The target, a Thermoplasmata TATA-box-binding protein or one domain of it, has the sequence MVDVVVENIVVSAQVADEIDLDKLSKELPEAQYNPDLFPGLTIRSVSPRAAVILFSNGKAVCTGAKNIGDARDAVKKVCGMLGSKGFAVNKNPRVTVQNMVVSTNLKRDIDLGSIADSLKTKVEYEPERFPGLVYRTESDVVLLVFNSGRVVGTGGKSKKEMEMALKGLMEEISSIGVIEK

The starting binder, a nanobody, has the sequence QVQLVESGGGLVQPGGSLRLSCAASGSLIRFSDHGWYRQAPGKQRELVAHILRFGMTFYADSVKGRFTISRDNAKNTVYLQMNSLKPEDTAVYYCNEFRSDNLLNGGPGRGPKVSWGQGTQVTVSS

Structure prediction before any mutation:
């Protein structure tokens, strides 16, 4: 009934002790780096499709990949490039999943107001501020429910964790007995 | 449209503490990155601290160990705890919201979006 799609996996890795981003930006003109707005230097990739963000403390963050293999490959590719430019890098950094974003569609219109009235403090629904209903779980997982039936989940570190959270939401919505056409 | 409102600035003696707040509306802070930046008279705006949506933090060298960035997702507010303040910390402090992709907004191919608050004055003076 509910197909869960992984939209994004965020990983991090310590790829060096530190990185001189000013020096790197001069040697990598395709990188996006504007420290007046954001402290990271972004390298975009099309194969695998991902963005790797490097920070001066030697951390790398990879976002945009839809599976952990692609995320890991993107980080490894950047480490290879840094090494080829003479930066001291960890050639085999450990990659840690930091976040997973998933989506699904309940394939029905959802009466968010009724859910908010029933679930009270478990949810936040202020449509003037944000059009979706925010459902907090007991873990770090947060589910956003939209009146179109779209649900976006974030905060988990595995697809199974996200699927379990979605199952819990669906059970609570079913106990209210309100899913609109 | 994102709106960011800073508060908590003021006059404080050297060695003192302040806590700045950045209340957000029009977005949920859980899904974006946020930062504190400062600008002293006649100087360029500079990074103070940044927090990514999954909790990783970054600090300017001049504030490490003295300042802490944090957030309260329930209050939709980002904080900057400023301890052991020095006269050179005197500046207007701005918060920003930075989003490098458009996952929750549904718009493919959009570049980074940055929103800024209006700023709050911090003055460290005897």
């Amino acid at each position: 009934m509910v197909d869960v799609v992984v939209e994004n996996i965020v990983v991090s890795a310590q790829v060096a002790d530190e990185i001189d981003l000013d020096k790197l930006s001069k040697e990598l003109p395709e990188a996006q780096y504007n420290p007046d707005l954001f402290p990271g230097l972004t390298i975009r990739s099309v194969s695998p499709r991902a963005a790797v963000i490097l920070f001066s403390n030697g951390k790398a963050v990879c976002t945009g990949a839809k599976n952990i293999g692609d995320a890991r490959d993107a980080v490894k590719k950047v480490c290879g490039m840094l090494g080829s430019k003479g930066f001291a890098v960890n050639k085999n950094p450990r990659v840690t999943v930091q976040n997973m974003v998933v989506s699904t569609n309940l394939k029905r219109d959802i009466d968010l107001g009724s859910i908010a009235d029933s679930l009270k403090t478990k949810v936040e629904y202020e449509p003037e501020r944000f059009p979706g209903l925010v459902y907090r779980t007991e873990s770090d997982v947060v589910l956003l429910v939209f009146n179109s039936g779209r649900v976006v989940g974030t905060g988990g570190k595995s697809k199974k964790e996200m699927e379990m959270a979605l199952k819990g939401l669906m059970e609570e919505i079913s106990s209210i007995g309100v899913i609109e056409k | 449209q994102v709106q960011l409102v800073e508060s908590g600035g003021g006059l404080v003696q050297p060695g003192g503490s302040l806590r700045l707040s950045c209340a957000a509306s029009g977005s949920l802070i859980r899904f974006s990155d946020h930062g504190w930046y400062r600008q002293a008279p006649g100087k360029q705006r500079e990074l103070v601290a940044h927090i990514l949506r999954f909790g990783m933090t970054f600090y300017a060298d001049s504030v490490k160990g003295r300042f802490t960035i944090s957030r309260d997702n329930a209050k939709n507010t980002v904080y900057l705890q400023m301890n052991s303040l020095k006269p050179e910390d005197t500046a207007v402090y701005y918060c920003n919201e930075f989003r490098s992709d458009n996952l929750l907004n549904g718009g493919p191919g959009r570049g980074p979006k940055v929103s800024w608050g209006q700023g709050t004055q911090v003055t460290v003076s005897s």

The site is largely β-sheet, with hydrophobic residues such as Val10, Phe55, Leu144 and Val152, and is bordered by loops carrying Leu37 to Pro39 and Arg129 to Phe130. The binder meets it with all three CDRs and part of its framework. Numbering is sequential along each chain, following no antibody scheme. Every structure and outcome here comes from computational prediction, and none from an assay.

The first mutant, Phe31Asp/Leu104Gly, comes out far behind the starting design in the prediction. Originally, Phe31 in CDR1 rests on target Leu144 and Thr154, and Leu104 in CDR3 on target Leu144 and Val152. The mutant cannot be placed reliably, so its contacts are unknown. Replacing these hydrophobic side chains with a charge and a glycine plausibly uncovers the patch, although their effects cannot be separated.

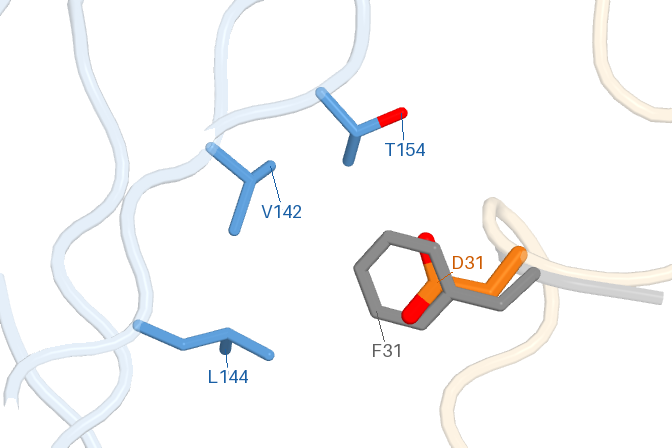
Phe31Asp is shown with target Val142, Leu144 and Thr154, with the old side chain gray, the new one orange and target residues blue, as in all close-ups. In every panel, a dashed line is a polar contact in that particular model; the text goes by what most predictions agree on, which may be fewer bonds.

With Leu52Ala/Phe58Tyr, both in CDR2, the modelled interface deteriorates. Leu52 lies against target Phe38, which the shorter alanine no longer reliably reaches. Tyr58 keeps target Asn57 and hydrogen-bonds to Ser56, but gives up Phe55. Binder Tyr37 also stops packing against target Leu37, and a new backbone hydrogen bond from binder Ala24 to target Arg129 apparently fails to compensate.

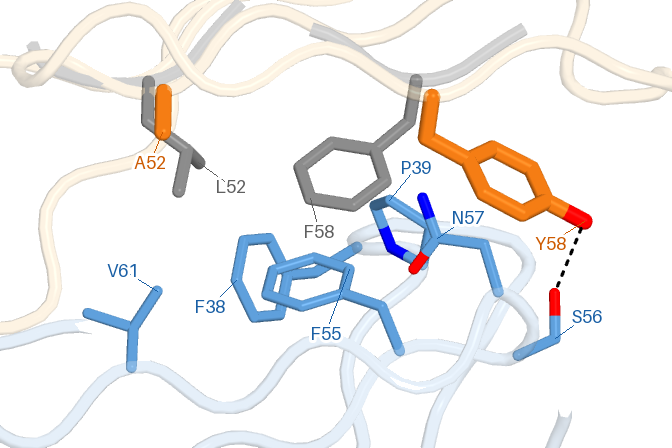
Leu52Ala/Phe58Tyr is shown with target Phe38, Pro39, Phe55, Ser56 and Asn57.

Pro112Gly, in CDR3, improves the modelled interface and becomes the running best. The proline only grazes target Gln32, and the glycine has no lasting contact. The gains lie elsewhere in the loop, where Phe98, Leu104 and Pro108 now pack against target Leu37, Glu7 and Val61, respectively. Removing the rigid ring may let CDR3 settle onto the site.

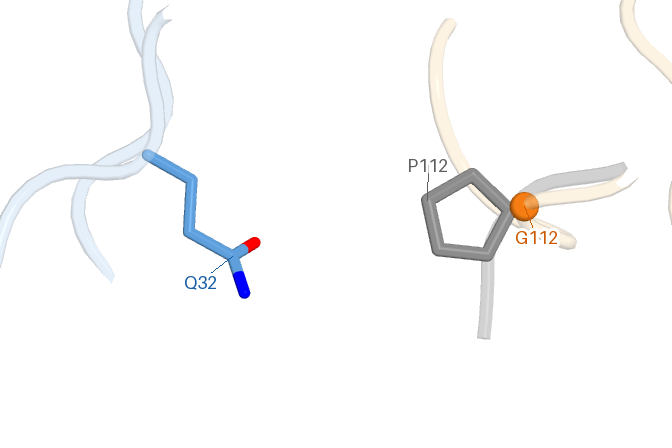
Pro112Gly is shown with target Gln32.

Gly107Arg falls behind the running best in the prediction. This CDR3 glycine skims target Asn8, Val10 and Thr63. Arginine packs against Thr63 but brings its positive charge close to target Arg44 and Arg49, which probably repel it. Binder Pro108 also loses target Val61.

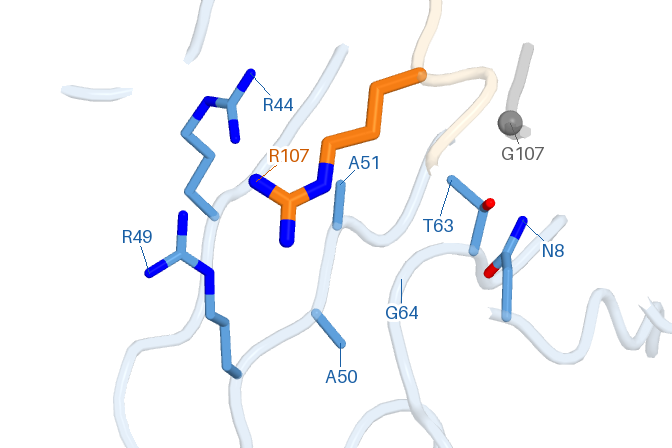
Gly107Arg is shown with target Asn8, Arg44, Arg49 and Thr63.

Under Asn96Pro/Gly106Pro, the modelled interface deteriorates sharply. Asn96, at the base of CDR3, hydrogen-bonds to the backbone of target Leu37, a bond that proline cannot donate. Pro106 replaces the glycine's light contacts around target Asn8 and Asn99 with a backbone hydrogen bond to Thr63. Meanwhile binder Phe58, Phe98 and Trp116 lose target Asn57, Phe38 and Leu37, respectively, suggesting that one or both prolines distort the wider fit.

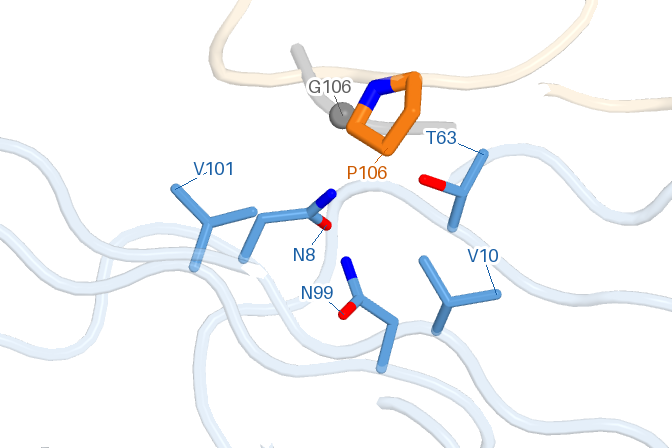
Gly106Pro is shown with target Asn8, Val10, Thr63, Asn99 and Val101.

Gly26Glu/Gly107Trp comes out far behind in the prediction. Position 26 in CDR1 merely brushes target Arg129 before and after. Trp107 packs against target Ile53, Val61 and Thr63, but binder Asn96 loses its hydrogen bond, Phe98 loses target Phe38, and Pro108 loses target Val61. Although not isolated here, tryptophan may, like arginine, be too bulky for this position.

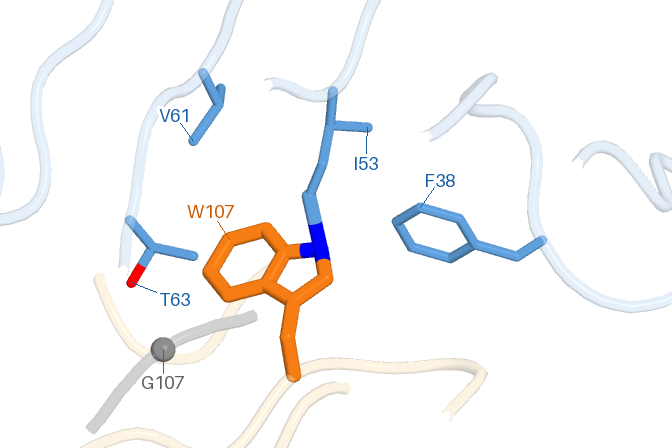
Gly107Trp is shown with target Phe38, Ile53, Val61 and Thr63, the old binder laid onto the new pose.

The modelled interface deteriorates with Phe54Tyr/Leu104Pro. In CDR2, tyrosine keeps the phenylalanine's contacts with target Val10 and Asn99 but drops Gln98, and its hydroxyl gains no hydrogen bond. Pro104 retains target Val152 and trades Glu7 for Val101. Either the added polarity or the stiffened CDR3 could be responsible.

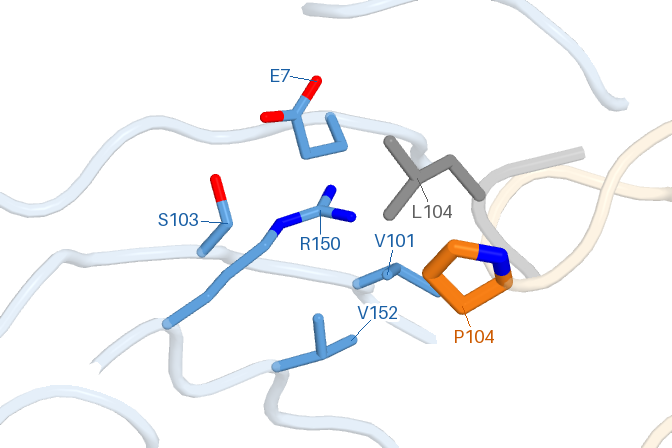
Leu104Pro is shown with target Glu7, Val101 and Val152.

Phe58Tyr alone leaves the prediction essentially level. The ring still covers target Phe55 and Asn57 and adds Pro39, while the hydroxyl bonds to Ser56, perhaps only replacing a bond to water. This tolerance points to Leu52Ala as the likelier cause of the earlier deterioration, though the background has since changed. Phe58 is retained.

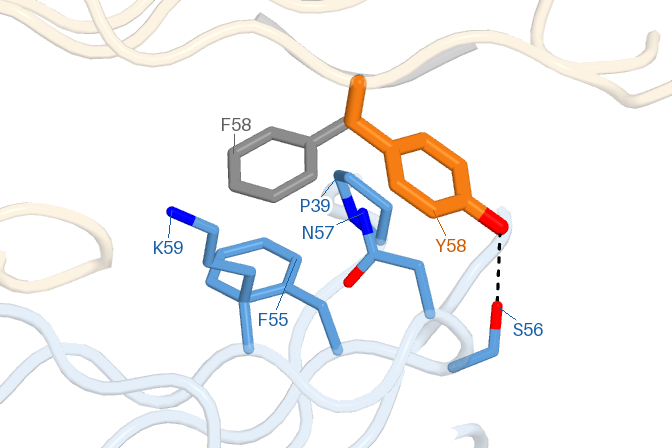
Phe58Tyr is shown with target Pro39, Phe55, Ser56 and Asn57.

Phe98Leu comes out ahead in the prediction and joins Pro112Gly in the running best. In CDR3, the phenylalanine touches target Leu37 and Phe38, whereas leucine keeps only Phe38. The contacts therefore do not explain the gain, though a smaller hydrophobic side chain may fit more comfortably here.

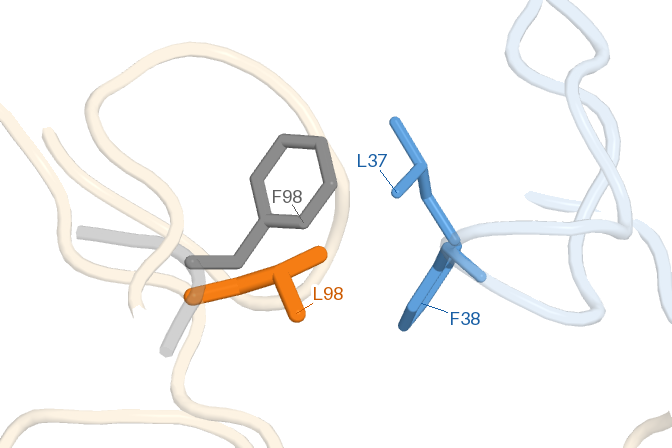
Phe98Leu is shown with target Leu37 and Phe38.

Asn96Arg makes the modelled interface deteriorate. Arginine preserves the hydrogen bond to the backbone of target Leu37, but framework Tyr37 loses its packing against target Asp36 and Leu37 and its bond to the Phe38 backbone. Binder Leu28 gains target Val134, evidently too little in return. The long side chain probably crowds Tyr37, so the position seems to need compactness as well as a donor.

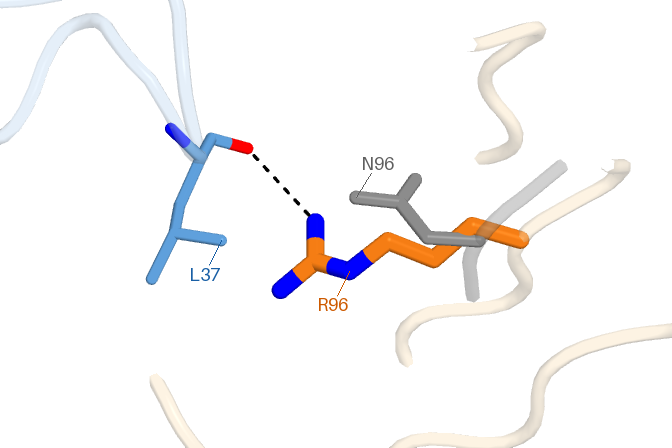
Asn96Arg is shown with target Leu37.

For Ser27Gly/Val114Ile, the prediction hardly moves and the running best stands. Gly27 in CDR1 turns a faint contact with target Arg129 into a hydrogen bond between backbones, and the larger Ile114 in CDR3 packs against target Leu37, which valine only grazes. Binder Pro108 loses target Ile53, possibly cancelling these gains.

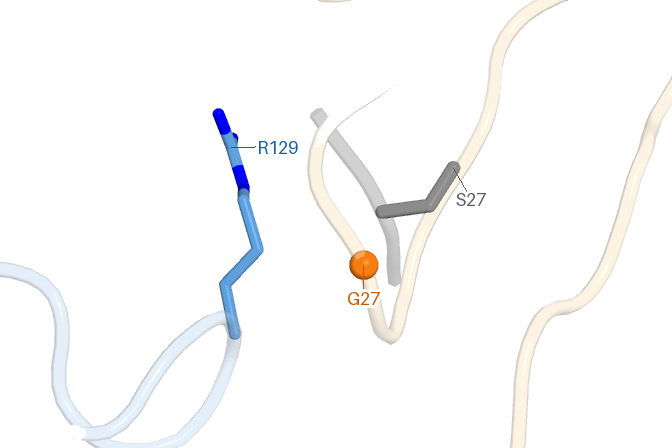
Ser27Gly is shown with target Arg129.

Arg30Phe/Leu98Tyr trails far behind in the prediction. Phe30 in CDR1 keeps the arginine's contact with target Val142 and adds Thr154, while Tyr98 keeps target Phe38 and hydrogen-bonds to Gln32. These contacts do not account for the decline. Renewed bulk at 98 would fit the advantage of leucine over phenylalanine, but removing the charge at 30 may also matter.

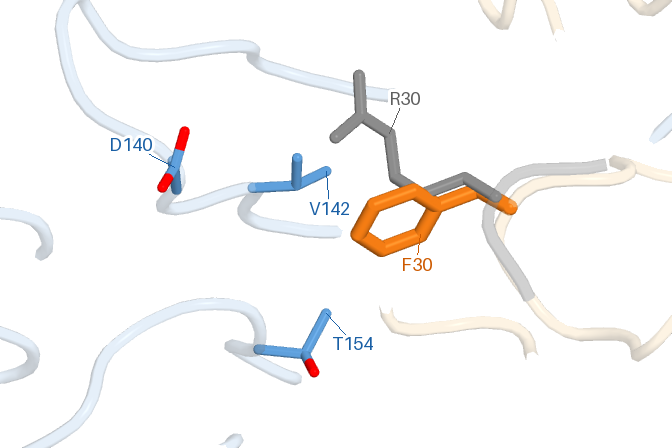
Arg30Phe is shown with target Asp140, Val142 and Thr154.

Pro108Val makes no appreciable difference to the modelled interface and is not kept. The CDR3 proline lies against target Val10, Ile53 and Thr63, of which valine retains only Ile53, and binder Leu52 loses target Phe55. A small hydrophobic side chain appears sufficient here.

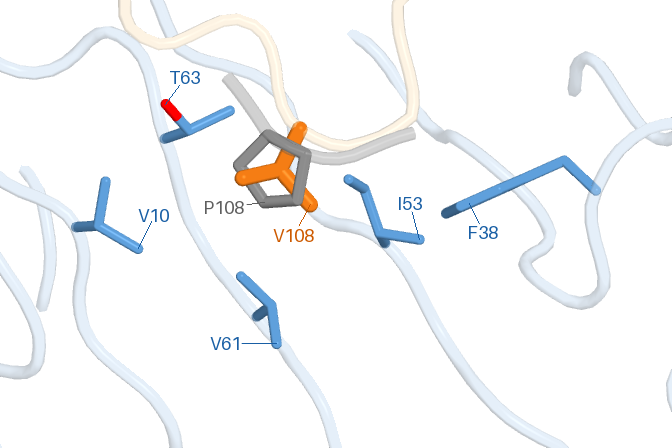
Pro108Val is shown with target Val10, Ile53 and Thr63.

Phe31Leu finishes about even with the running best in the prediction and does not replace it. Leucine scarcely reaches target Leu144 and Thr154, where the ring had packed. However, binder Leu103 now covers target Leu144 and Phe146, and the Gly106 backbone bonds to target Asn99, while Pro108 loses target Thr63. CDR3 seems to make up what CDR1 surrenders.

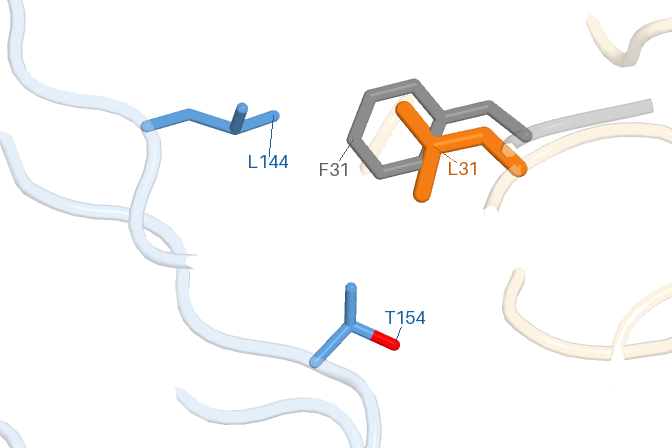
Phe31Leu is shown with target Leu144 and Thr154.

With Gly26Ala/Phe54Leu, the modelled interface deteriorates. Ala26 only brushes target Arg129, as glycine does, and Glu124. Leu54 keeps target Val10 and adds Asn99. Elsewhere, binder Arg110 gains target Thr63, but Tyr37 stops packing against target Leu37. That loss may matter, although it cannot be assigned to either mutation.

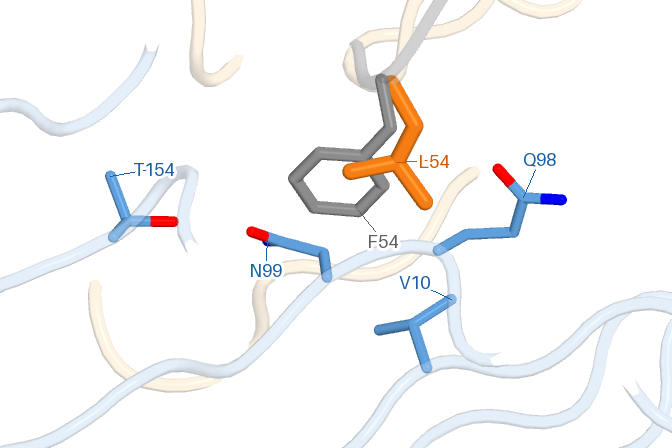
Phe54Leu is shown with target Val10, Gln98, Asn99 and Thr154.

Phe31Leu/Gly109Asp pulls ahead in the prediction, and both mutations enter the running best. Leu31 keeps target Leu144 and exchanges Thr154 for Phe130. Position 109 in CDR3 shifts from grazing target Phe38 and Ile53 to grazing Arg44. Binder Arg30 forms a salt bridge with target Glu124, and Leu28 and Leu103 gain target Arg129 and Phe146, while Leu52 and Pro108 lose target Phe55 and Thr63. Since Phe31Leu alone is neutral, the gain appears to require Asp109, alone or in combination. Its negative charge may suit Arg44, though no salt bridge forms between them.

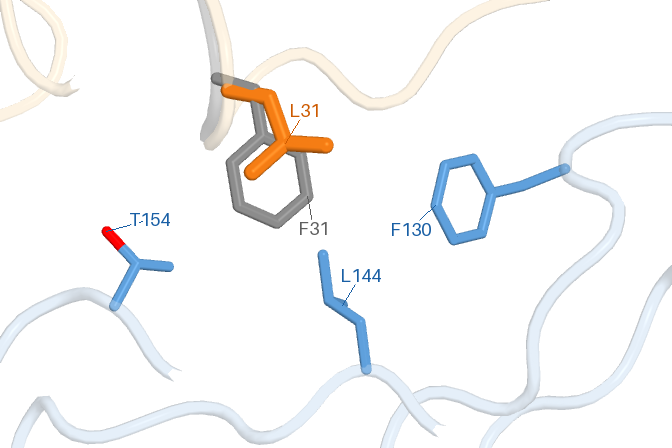
Phe31Leu is shown with target Phe130, Leu144 and Thr154.

Leu104Asp comes out behind in the prediction. Leucine packs against target Glu7 and Val152 and hydrogen-bonds through its backbone to Asn8. Aspartate gains a salt bridge with target Arg150, and binder Asn105 takes up a bond to target Asn8, but the Val152 contact is lost and the new carboxylate sits beside Glu7. Repulsion and lost hydrophobic packing probably outweigh the salt bridge.

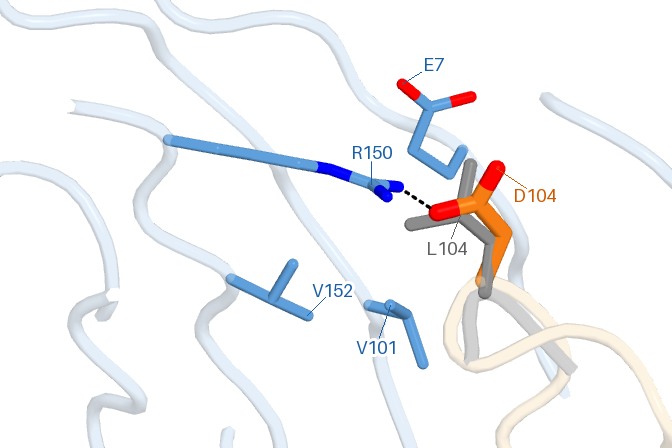
Leu104Asp is shown with target Glu7, Val101, Arg150 and Val152.

The best design overall carries Phe31Leu/Phe98Leu/Gly109Asp/Pro112Gly. It is far ahead of the start in the prediction, with a confidently modelled interface, and its sequence is QVQLVESGGGLVQPGGSLRLSCAASGSLIRLSDHGWYRQAPGKQRELVAHILRFGMTFYADSVKGRFTISRDNAKNTVYLQMNSLKPEDTAVYYCNELRSDNLLNGGPDRGGKVSWGQGTQVTVSS

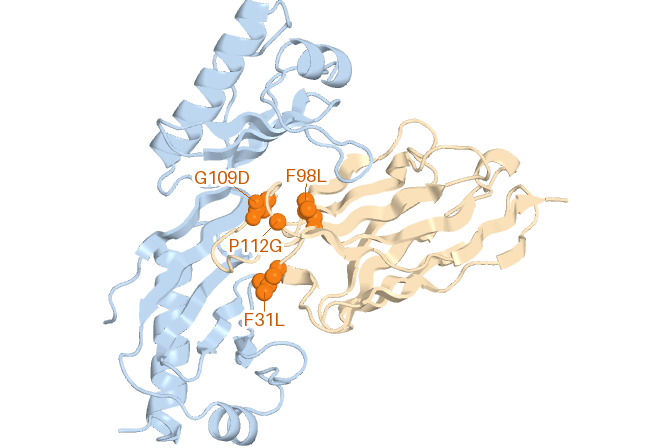
The final complex is shown with the target pale blue, the binder pale orange and the side chains that differ from the start as orange spheres.

The predictions favor a binder that encloses the target's Leu37 to Pro39 loop, with Tyr37 and a compact Asn96 bonding to its backbone and Leu47, His50, Leu52, Leu98 and Trp116 packing around it. On the target's sheet, they favor hydrophobic residues at binder positions 31, 103 and 104 over Leu144, Phe146 and Val152, and an aromatic ring at 58 against Phe55. Binder Phe54 is best left against target Val10, and Arg30 beside target Glu124, although neither is varied alone. In CDR3, the preferred pattern is glycine at 107 and 112, a small hydrophobic residue at 108 and, alongside Leu31, aspartate at 109.

The predictions argue against bulk at binder positions 96, 98 and 107, positive charge near target Arg44 and Arg49, and negative charge beside target Glu7. Mutants that add prolines to CDR3 also fare poorly, though always with another mutation present. A new hydrogen bond or salt bridge is not expected to help when it costs established hydrophobic packing.